# Shaping a nanobody against the PID domain of DCC-interacting protein 13-beta

The target is the PID domain of rat DCC-interacting protein 13-beta. The site spans several helices and a neighbouring strand.

Target sequence: SLLQQMFIVRFLGSMAVKTDSTTEVIYEAMRQVLAARAIHNIFRTTESHLMVTSQTLRLIDPQTQVSRACFELTSVTQFAAHQENKRLVGFVIRVPESTGEESLSTYIFESNSEGEKICYAINLGKEIIEVQKDPEALARLMLSVPLTND

Starting nanobody: EVQLVESGGGVVQPGGSLRLSCAASGFAVSTVNMYWYRQAAGIERELIASIFKDGATNYVDSVKGRFTISRDNSENTMYLQMNSLRAEDTGLYYCTARVIHTTNSGSFSIQKYWGQGTLVTVSS

Predicted starting complex, target first:
Amino acid sequence: SLLQQMFIVRFLGSMAVKTDSTTEVIYEAMRQVLAARAIHNIFRTTESHLMVTSQTLRLIDPQTQVSRACFELTSVTQFAAHQENKRLVGFVIRVPESTGEESLSTYIFESNSEGEKICYAINLGKEIIEVQKDPEALARLMLSVPLTND
Amino acid sequence: EVQLVESGGGVVQPGGSLRLSCAASGFAVSTVNMYWYRQAAGIERELIASIFKDGATNYVDSVKGRFTISRDNSENTMYLQMNSLRAEDTGLYYCTARVIHTTNSGSFSIQKYWGQGTLVTVSS
């Protein structure tokens, strides 16, 4: 894959949402998840390696290397980081339901202050998807990206 | 508020020329990669031209040598000069950009914006 960026993240919570038209659902979910954890004194988190590629977002158990979850990058319909708390990042996943309907869920994570970097990685993956049928456009896109991560 | 507005479409004969404009507001056209897509009836949108932040340009084979993408930072507008138009160039032309968006509620995001499209018809 032309994009393979890995981040250490800790899952904080998720909630169903009714819209993905703006990133406000993510910001509200961050508030609600943090408030619920504080009210109920929940301090435990589950650490994962978040692998961002041009095809997927994958959560990998760091001890077993088994995939805990894998989302098509095209199913990520919104993503945002918290502007002031750089640890927080979230994304909205659109998934098919067994009833034939689609559902929207917001997943909220804590990172090592890399929330904005995660958003940039997801955005790059989506840009790759948009241009990949034109190899020259793809090459140009990749030349414009800083080479900062392994 | 981020907005992209295309204009300049119309009806031309084969061999004719048109210049499309994509007026941007809410961000500077020089700070992002920007693209032109077209959509013929019954077909998915296809990327046809790109202009990158550093000014580099790219074109799909079907329009190379005939179309030129450019931008004017002072007017905050991207352009597509279309020469030697052919019947297969008929379609809706869209501009798009991915823009960093920071809300008053304190979120950082990157959002994709599309214009509404401008129609180009090449017919004899």

Every structure and binding outcome here is computed, not measured. Numbering runs sequentially along each chain, without an antibody scheme. Mutated residues belong to the binder and their contact partners to the target. Each mutant is built on, and compared with, the best design so far.

## CDR3 and its neighbours

Problem: Gln111 in CDR3 hydrogen-bonds to target Gln78. What does Q111Y do?

Solution: It is expected to hurt and is dropped. Tyr111 turns to Thr22 and Thr23, while binder Tyr35 loses its hydrogen bond to Glu127. The larger ring may shift how the binder sits.

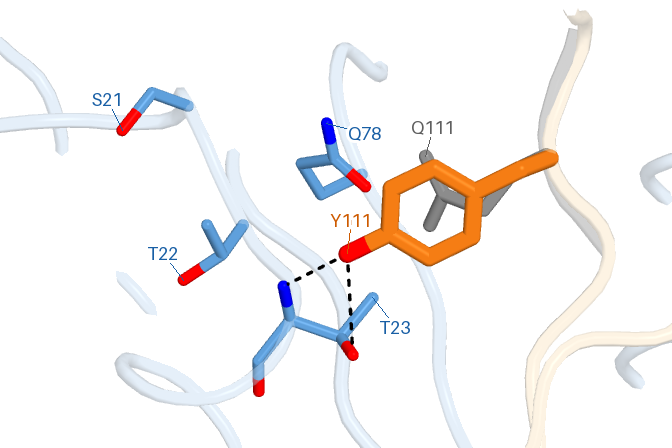
Q111Y near target Thr22, Thr23 and Gln78, with the old side chain gray, the new one orange and target residues blue. In every panel, a dashed line is a polar contact in that particular model; the text follows the consensus of the predictions, so the two can differ.

Problem: Asn58 in CDR2 hydrogen-bonds to Asp134, while CDR3's Phe108 and Ile110 both lie against Tyr120. How do N58A, F108L and I110Y fare together?

Solution: The modelled interface holds level, and the starting design stays. The Asp134 bond and both Tyr120 contacts go, but Leu108 keeps the backbone bond to Ala81 and Tyr110 reaches Cys119. Other hydrophobic side chains apparently fit here.

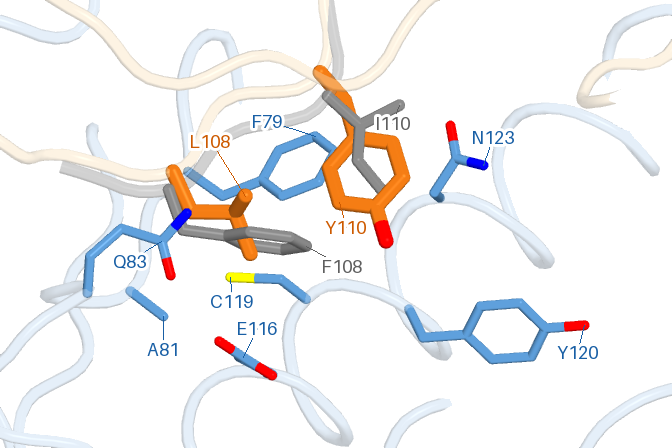
F108L and I110Y among target Phe79, Ala81, Cys119 and Tyr120.

Problem: Ala56 in CDR2 grazes Arg140; in CDR3, Arg98 forms a salt bridge with Glu130 and Ile110 touches Phe79, Tyr120 and Asn123. What follows from A56D, R98S and I110E?

Solution: The mutant is far less likely to bind, by the model, and has no reliable pose. Losing a salt bridge or putting charge against aromatic residues could be responsible.

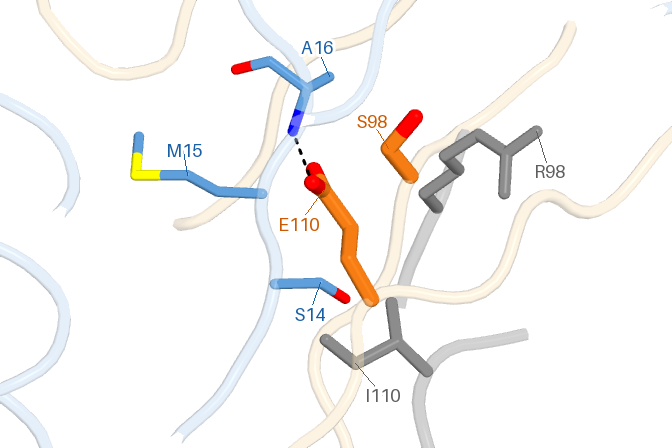
I110E and R98S, with the old binder overlaid on the new pose, near target Ser14, Met15 and Ala16.

Problem: Arg98 also rests on Lys126 and Glu127, and CDR3's Gly106 shares a backbone hydrogen bond with Gln83. What about R98Y with G106S?

Solution: The pair is expected to hurt. Its placement is too uncertain to read contacts, though removing positive charge near glutamates is again a possible cause.

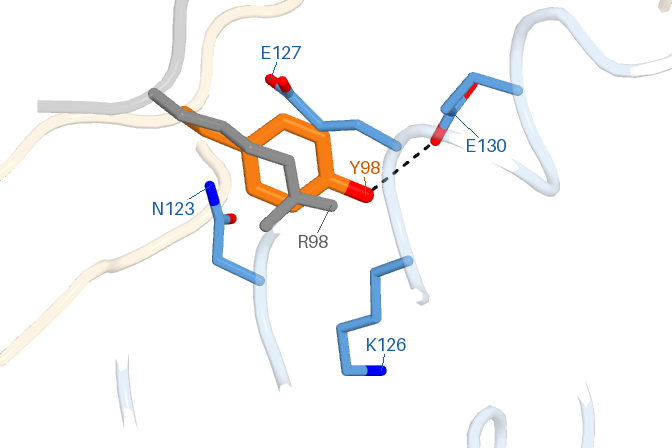
R98Y with target Asn123, Lys126, Glu127 and Glu130.

## The CDR2 rim and the middle of CDR3

Problem: Asp54 in CDR2 has no consistent target contact. Does D54N matter?

Solution: The modelled interface improves greatly, and D54N is carried forward. Asn54 only brushes Leu143 and Ser144; elsewhere, binder Ser109 gains a hydrogen bond to the Phe79 backbone. These small changes do not explain so large a gain.

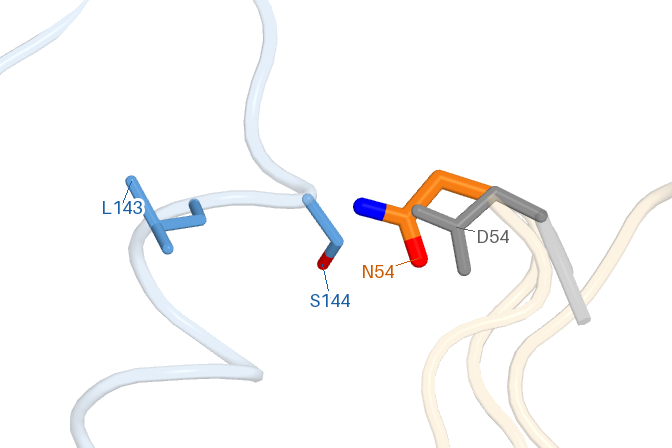
D54N beside target Leu143 and Ser144.

Problem: Asn33 in CDR1 hydrogen-bonds to Glu127, Ser105 in CDR3 to Glu24, and Gly106 to Gln83. What happens with N33Y, S105N and G106M?

Solution: The modelled interface deteriorates sharply. Tyr33 loses the hydrogen bond, Met106 settles against Tyr27, Met30 and Ala80, and the Gln83 backbone bond passes to Asn105. That slip suggests an unfavorable loop rearrangement.

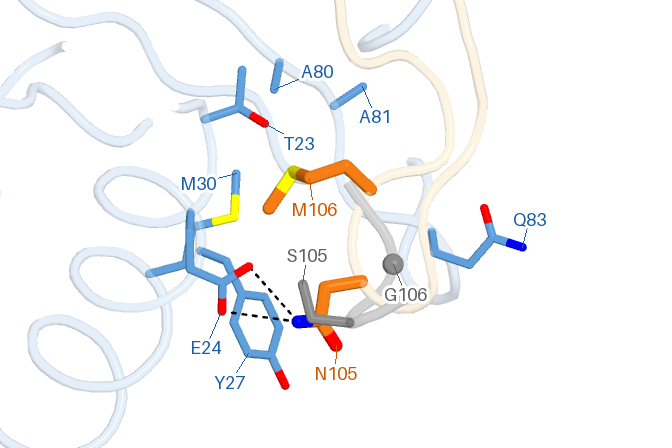
G106M and S105N near target Glu24, Tyr27, Met30, Ala80 and Gln83.

Problem: Ala56 skims Arg140, while CDR3's Ser107 hydrogen-bonds to Thr23 and touches Tyr27. What do A56S and S107L bring?

Solution: This mutant is more likely to bind, by the model, and becomes the best design so far. Ser56 remains marginal, whereas Leu107 nestles among Thr23, Tyr27, Met30 and Ala80. Covering this largely nonpolar patch is a plausible reason, although neither mutation is tested alone.

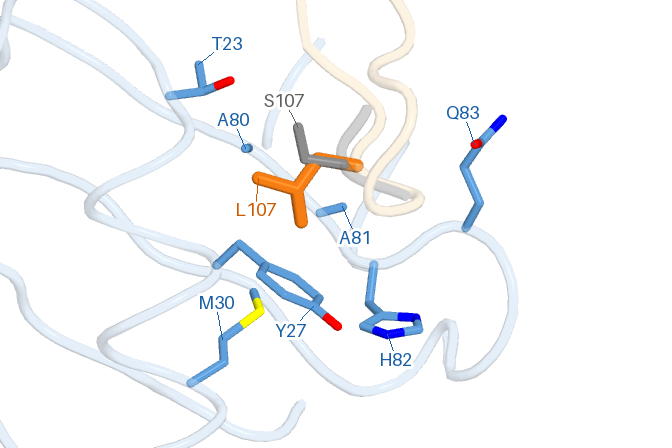
S107L among target Thr23, Tyr27, Met30 and Ala80.

Problem: Asn58 hydrogen-bonds to Asp134, and CDR3's Ser109 to the Phe79 backbone. How do N58A and S109V compare?

Solution: They are expected to make little difference and are not kept. Both bonds vanish, but Val109 meets Thr23, binder Tyr59 makes a backbone bond to Glu136, and binder Val60 touches Asp134. Gains and losses may cancel.

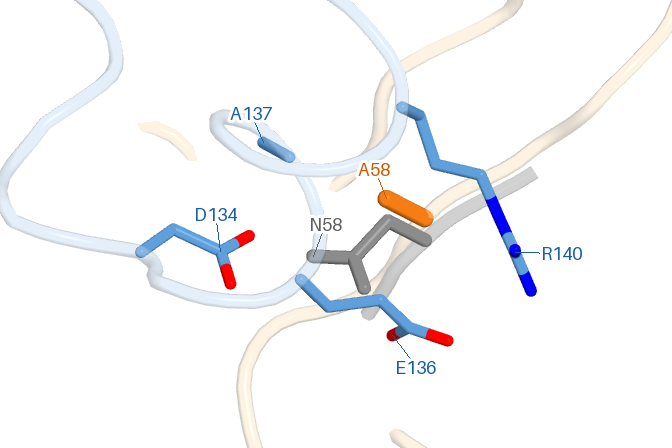
N58A beside target Asp134, Glu136, Ala137 and Arg140.

Problem: In CDR3, Ile100 grazes Tyr120, Leu107 covers the Tyr27 patch and Gln111 bonds to Gln78. What comes of I100G, L107H and Q111T?

Solution: The modelled interface deteriorates. His107 hydrogen-bonds to Thr23 but misses Met30, and neither Gly100 nor Thr111 holds a contact. A looser loop and poorer nonpolar coverage could both contribute.

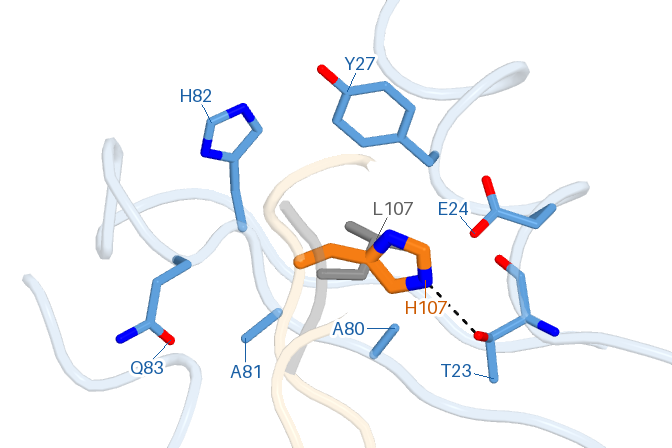
L107H near target Thr23, Glu24, Tyr27 and Ala80.

## Contacts along the target helices

Problem: Asn33 and Ser105 hydrogen-bond to Glu127 and Glu24, respectively. What do N33Y and S105N do with Gly106 left in place?

Solution: By the model, binding is about equally likely, so neither is kept. Tyr33 rests on Glu127 and Leu141, and Asn105 retains the Glu24 bond. This casts suspicion on G106M in the earlier triple mutant, though the background has since changed.

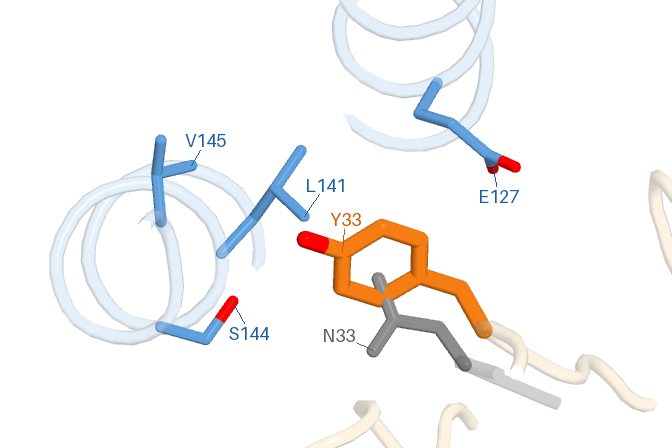
N33Y near target Glu127 and Leu141.

Problem: Phe52 in CDR2 lies across Arg140, Leu141 and Ser144, and Thr102 in CDR3 touches Gln83. What is the effect of F52E and T102Q?

Solution: They are expected to hurt badly. Gln102 still meets Gln83, but Glu52 hardly reaches the helix, and binder Asn33 and Tyr35 lose contacts. A carboxylate is probably a poor cover for Leu141.

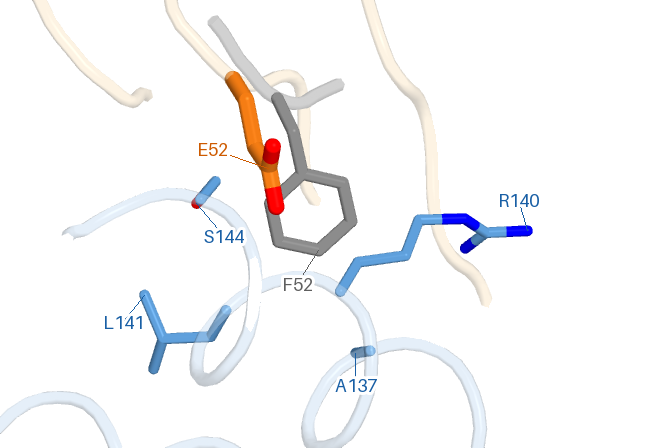
F52E beside target Ala137, Arg140, Leu141 and Ser144.

Problem: Phe52 and the backbone of CDR2's Thr57 contact Arg140, while Phe108 sits against Glu116, Cys119 and Tyr120. How do F52M, T57D and F108K fare?

Solution: Binding becomes much less likely, by the model. Asp57 keeps the backbone bond, but Met52 leaves Arg140, and Lys108 forms a salt bridge with Glu116 while abandoning Cys119 and Tyr120. The charge pair may not repay the loss of two aromatic rings.

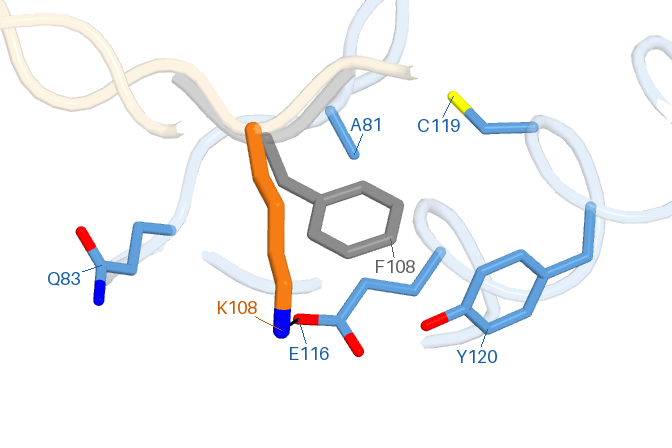
F108K among target Ala81, Glu116, Cys119 and Tyr120.

Problem: Asn54 brushes Leu143 and Ser144, Asn58 bonds to Asp134, and CDR3's Lys112 pairs with Glu130. What about N54D, N58A and K112R?

Solution: The modelled interface is about as good, and none is adopted. Arg112 preserves the salt bridge, Asp54 has no stable partner, and binder Tyr59 and Val60 again engage. Since undoing D54N costs nothing evident here, the other mutations may compensate.

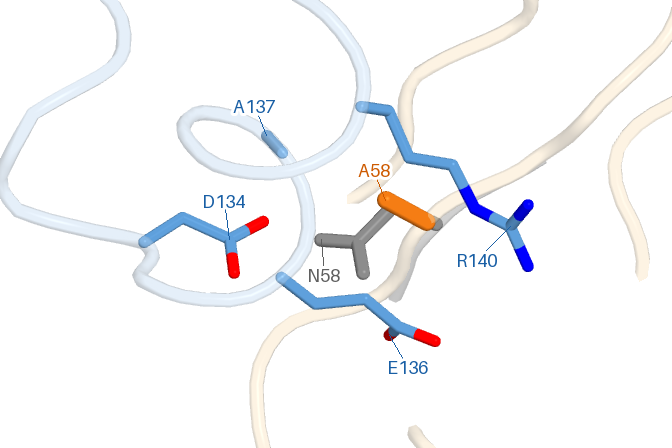
N58A with target Asp134, Glu136, Ala137 and Arg140.

Problem: Asn58 bonds to Asp134, Ile100 skims Tyr120 and Ser109 bonds to Phe79. What results from N58A, I100P and S109V?

Solution: The trio is expected to help, and all three join the best design so far. Ala58 lies against Glu136 and Ala137, Val109 meets Thr23, and Pro100 only grazes Tyr120. Because N58A with S109V is neutral, I100P makes the difference in this combination, perhaps by stiffening CDR3.

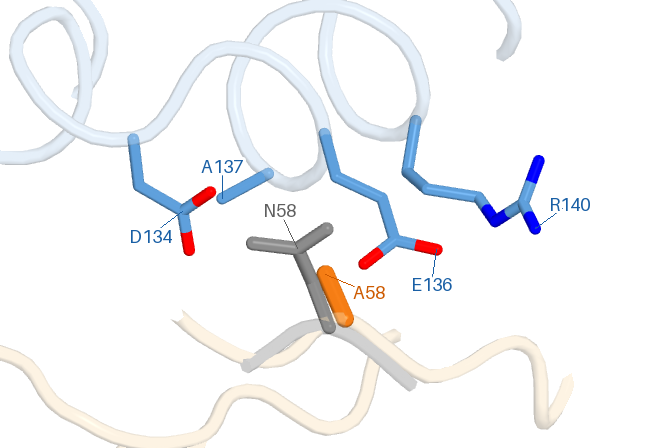
N58A near target Asp134, Glu136, Ala137 and Arg140.

Problem: Tyr35 in CDR1 hydrogen-bonds to Glu127 and touches Val131, while Phe52 covers Ala137, Arg140 and Leu141. What do Y35R and F52V change?

Solution: Little net effect is expected, and neither is retained. Arg35 forms salt bridges with Glu127 and Glu130, while Val52 touches Arg140 and Ser144. Added charge pairing may offset the smaller hydrophobic surface.

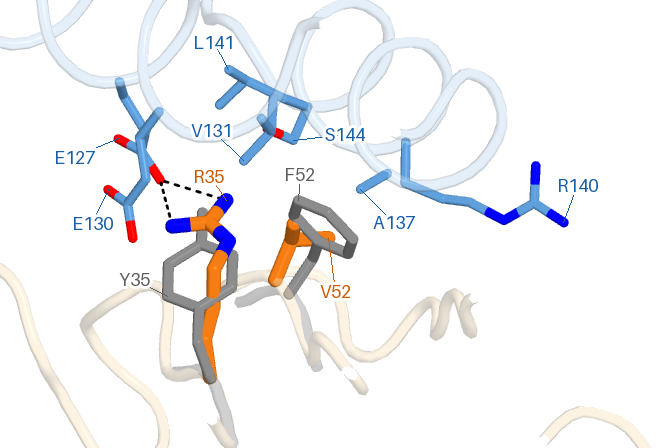
Y35R and F52V near target Glu127, Glu130, Arg140 and Leu141.

Problem: Asn33 and Tyr35 both hydrogen-bond to Glu127, and Ser56 just reaches Arg140. How do N33R, Y35V and S56D compare?

Solution: The mutant is about as likely to bind, by the model, and is set aside. Arg33 pairs with Glu127 and Glu130, and Asp56 with Arg140, but Val35 loses touch with the target. The salt bridges may merely replace lost packing.

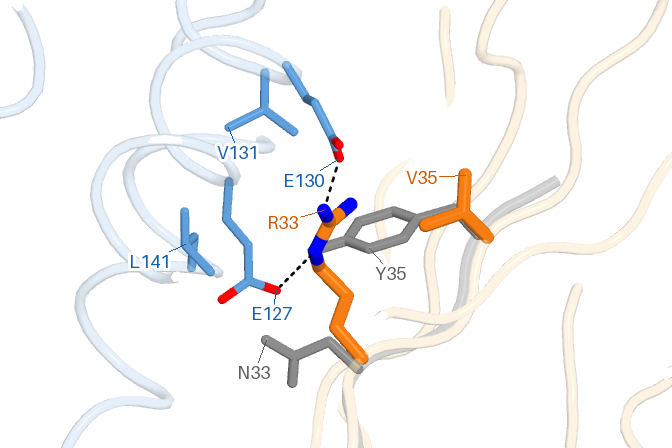
N33R and Y35V near target Glu127, Glu130, Val131 and Leu141.

## CDR3 around target Gln83

Problem: Gly106 bonds to Gln83, backbone to backbone. What does G106H do?

Solution: The modelled interface holds steady, and glycine stays. His106 makes the same bond, so the position apparently accepts some larger side chains.

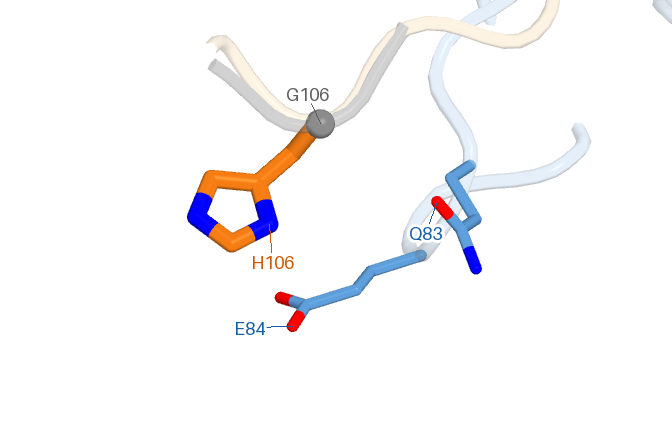
G106H beside target Gln83 and Glu84.

Problem: Thr102 rests against Gln83. Does T102V alter the picture?

Solution: It is expected neither to help nor to hurt, and is not kept. The similarly shaped valine touches Gln83 too, suggesting that the hydroxyl is dispensable.

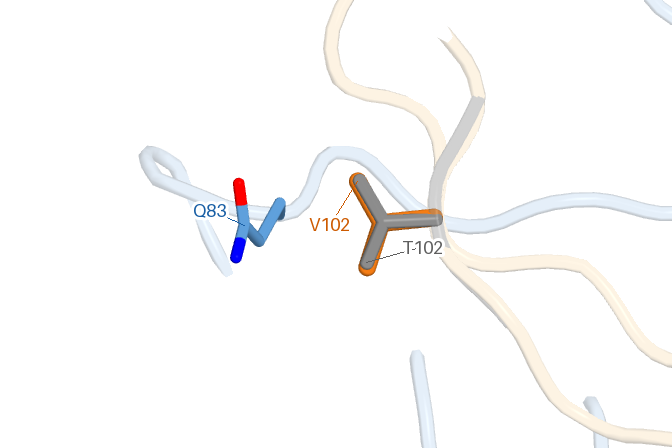
T102V beside target Gln83.

Problem: With Thr102 still against Gln83, what does T102S do?

Solution: By the model, binding is about as likely as before, and threonine remains. Ser102 hydrogen-bonds to Gln83, seemingly an even trade for packing.

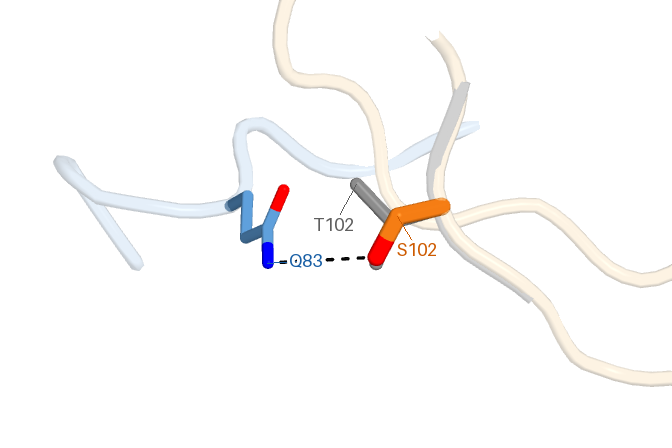
T102S beside target Gln83.

## What the target wants from a binder

The best design overall carries D54N, A56S, N58A, I100P, S107L and S109V. By the model, it is far more likely to bind than the start, and its interface is predicted with confidence.

Final nanobody: EVQLVESGGGVVQPGGSLRLSCAASGFAVSTVNMYWYRQAAGIERELIASIFKNGSTAYVDSVKGRFTISRDNSENTMYLQMNSLRAEDTGLYYCTARVPHTTNSGLFVIQKYWGQGTLVTVSS

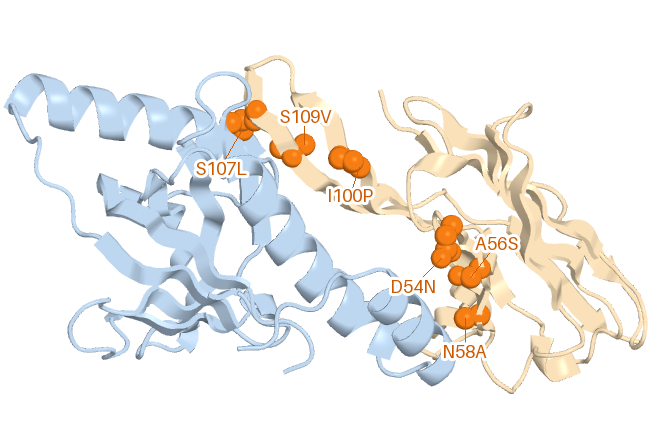
The final complex, with the target pale blue, the binder pale orange and side chains that differ from the start as orange spheres.

The predictions favor a CDR3 that bonds through its backbone to target Ala81 and Gln83 and presents hydrophobic side chains: Leu107 toward Tyr27 and Met30, and Phe108 and Ile110 toward Cys119 and Tyr120. They also favor binder Asn54 and, alongside Ala58 and Val109, Pro100, although positions 54 and 100 make little contact.

Target Glu127 and Glu130 are met by hydrogen-bond donors at binder positions 33 and 35 and positive charges at 98 and 112. Binder Phe52 supplies nonpolar cover for target Leu141, while binder position 102 accepts several small residues.

The predictions argue against tyrosine at binder position 111 and, judging only from combined mutations, against losing Arg98, placing methionine at 106, or putting charge at 52, 108 or 110. Extra salt bridges bring no predicted gain when they come with lost packing.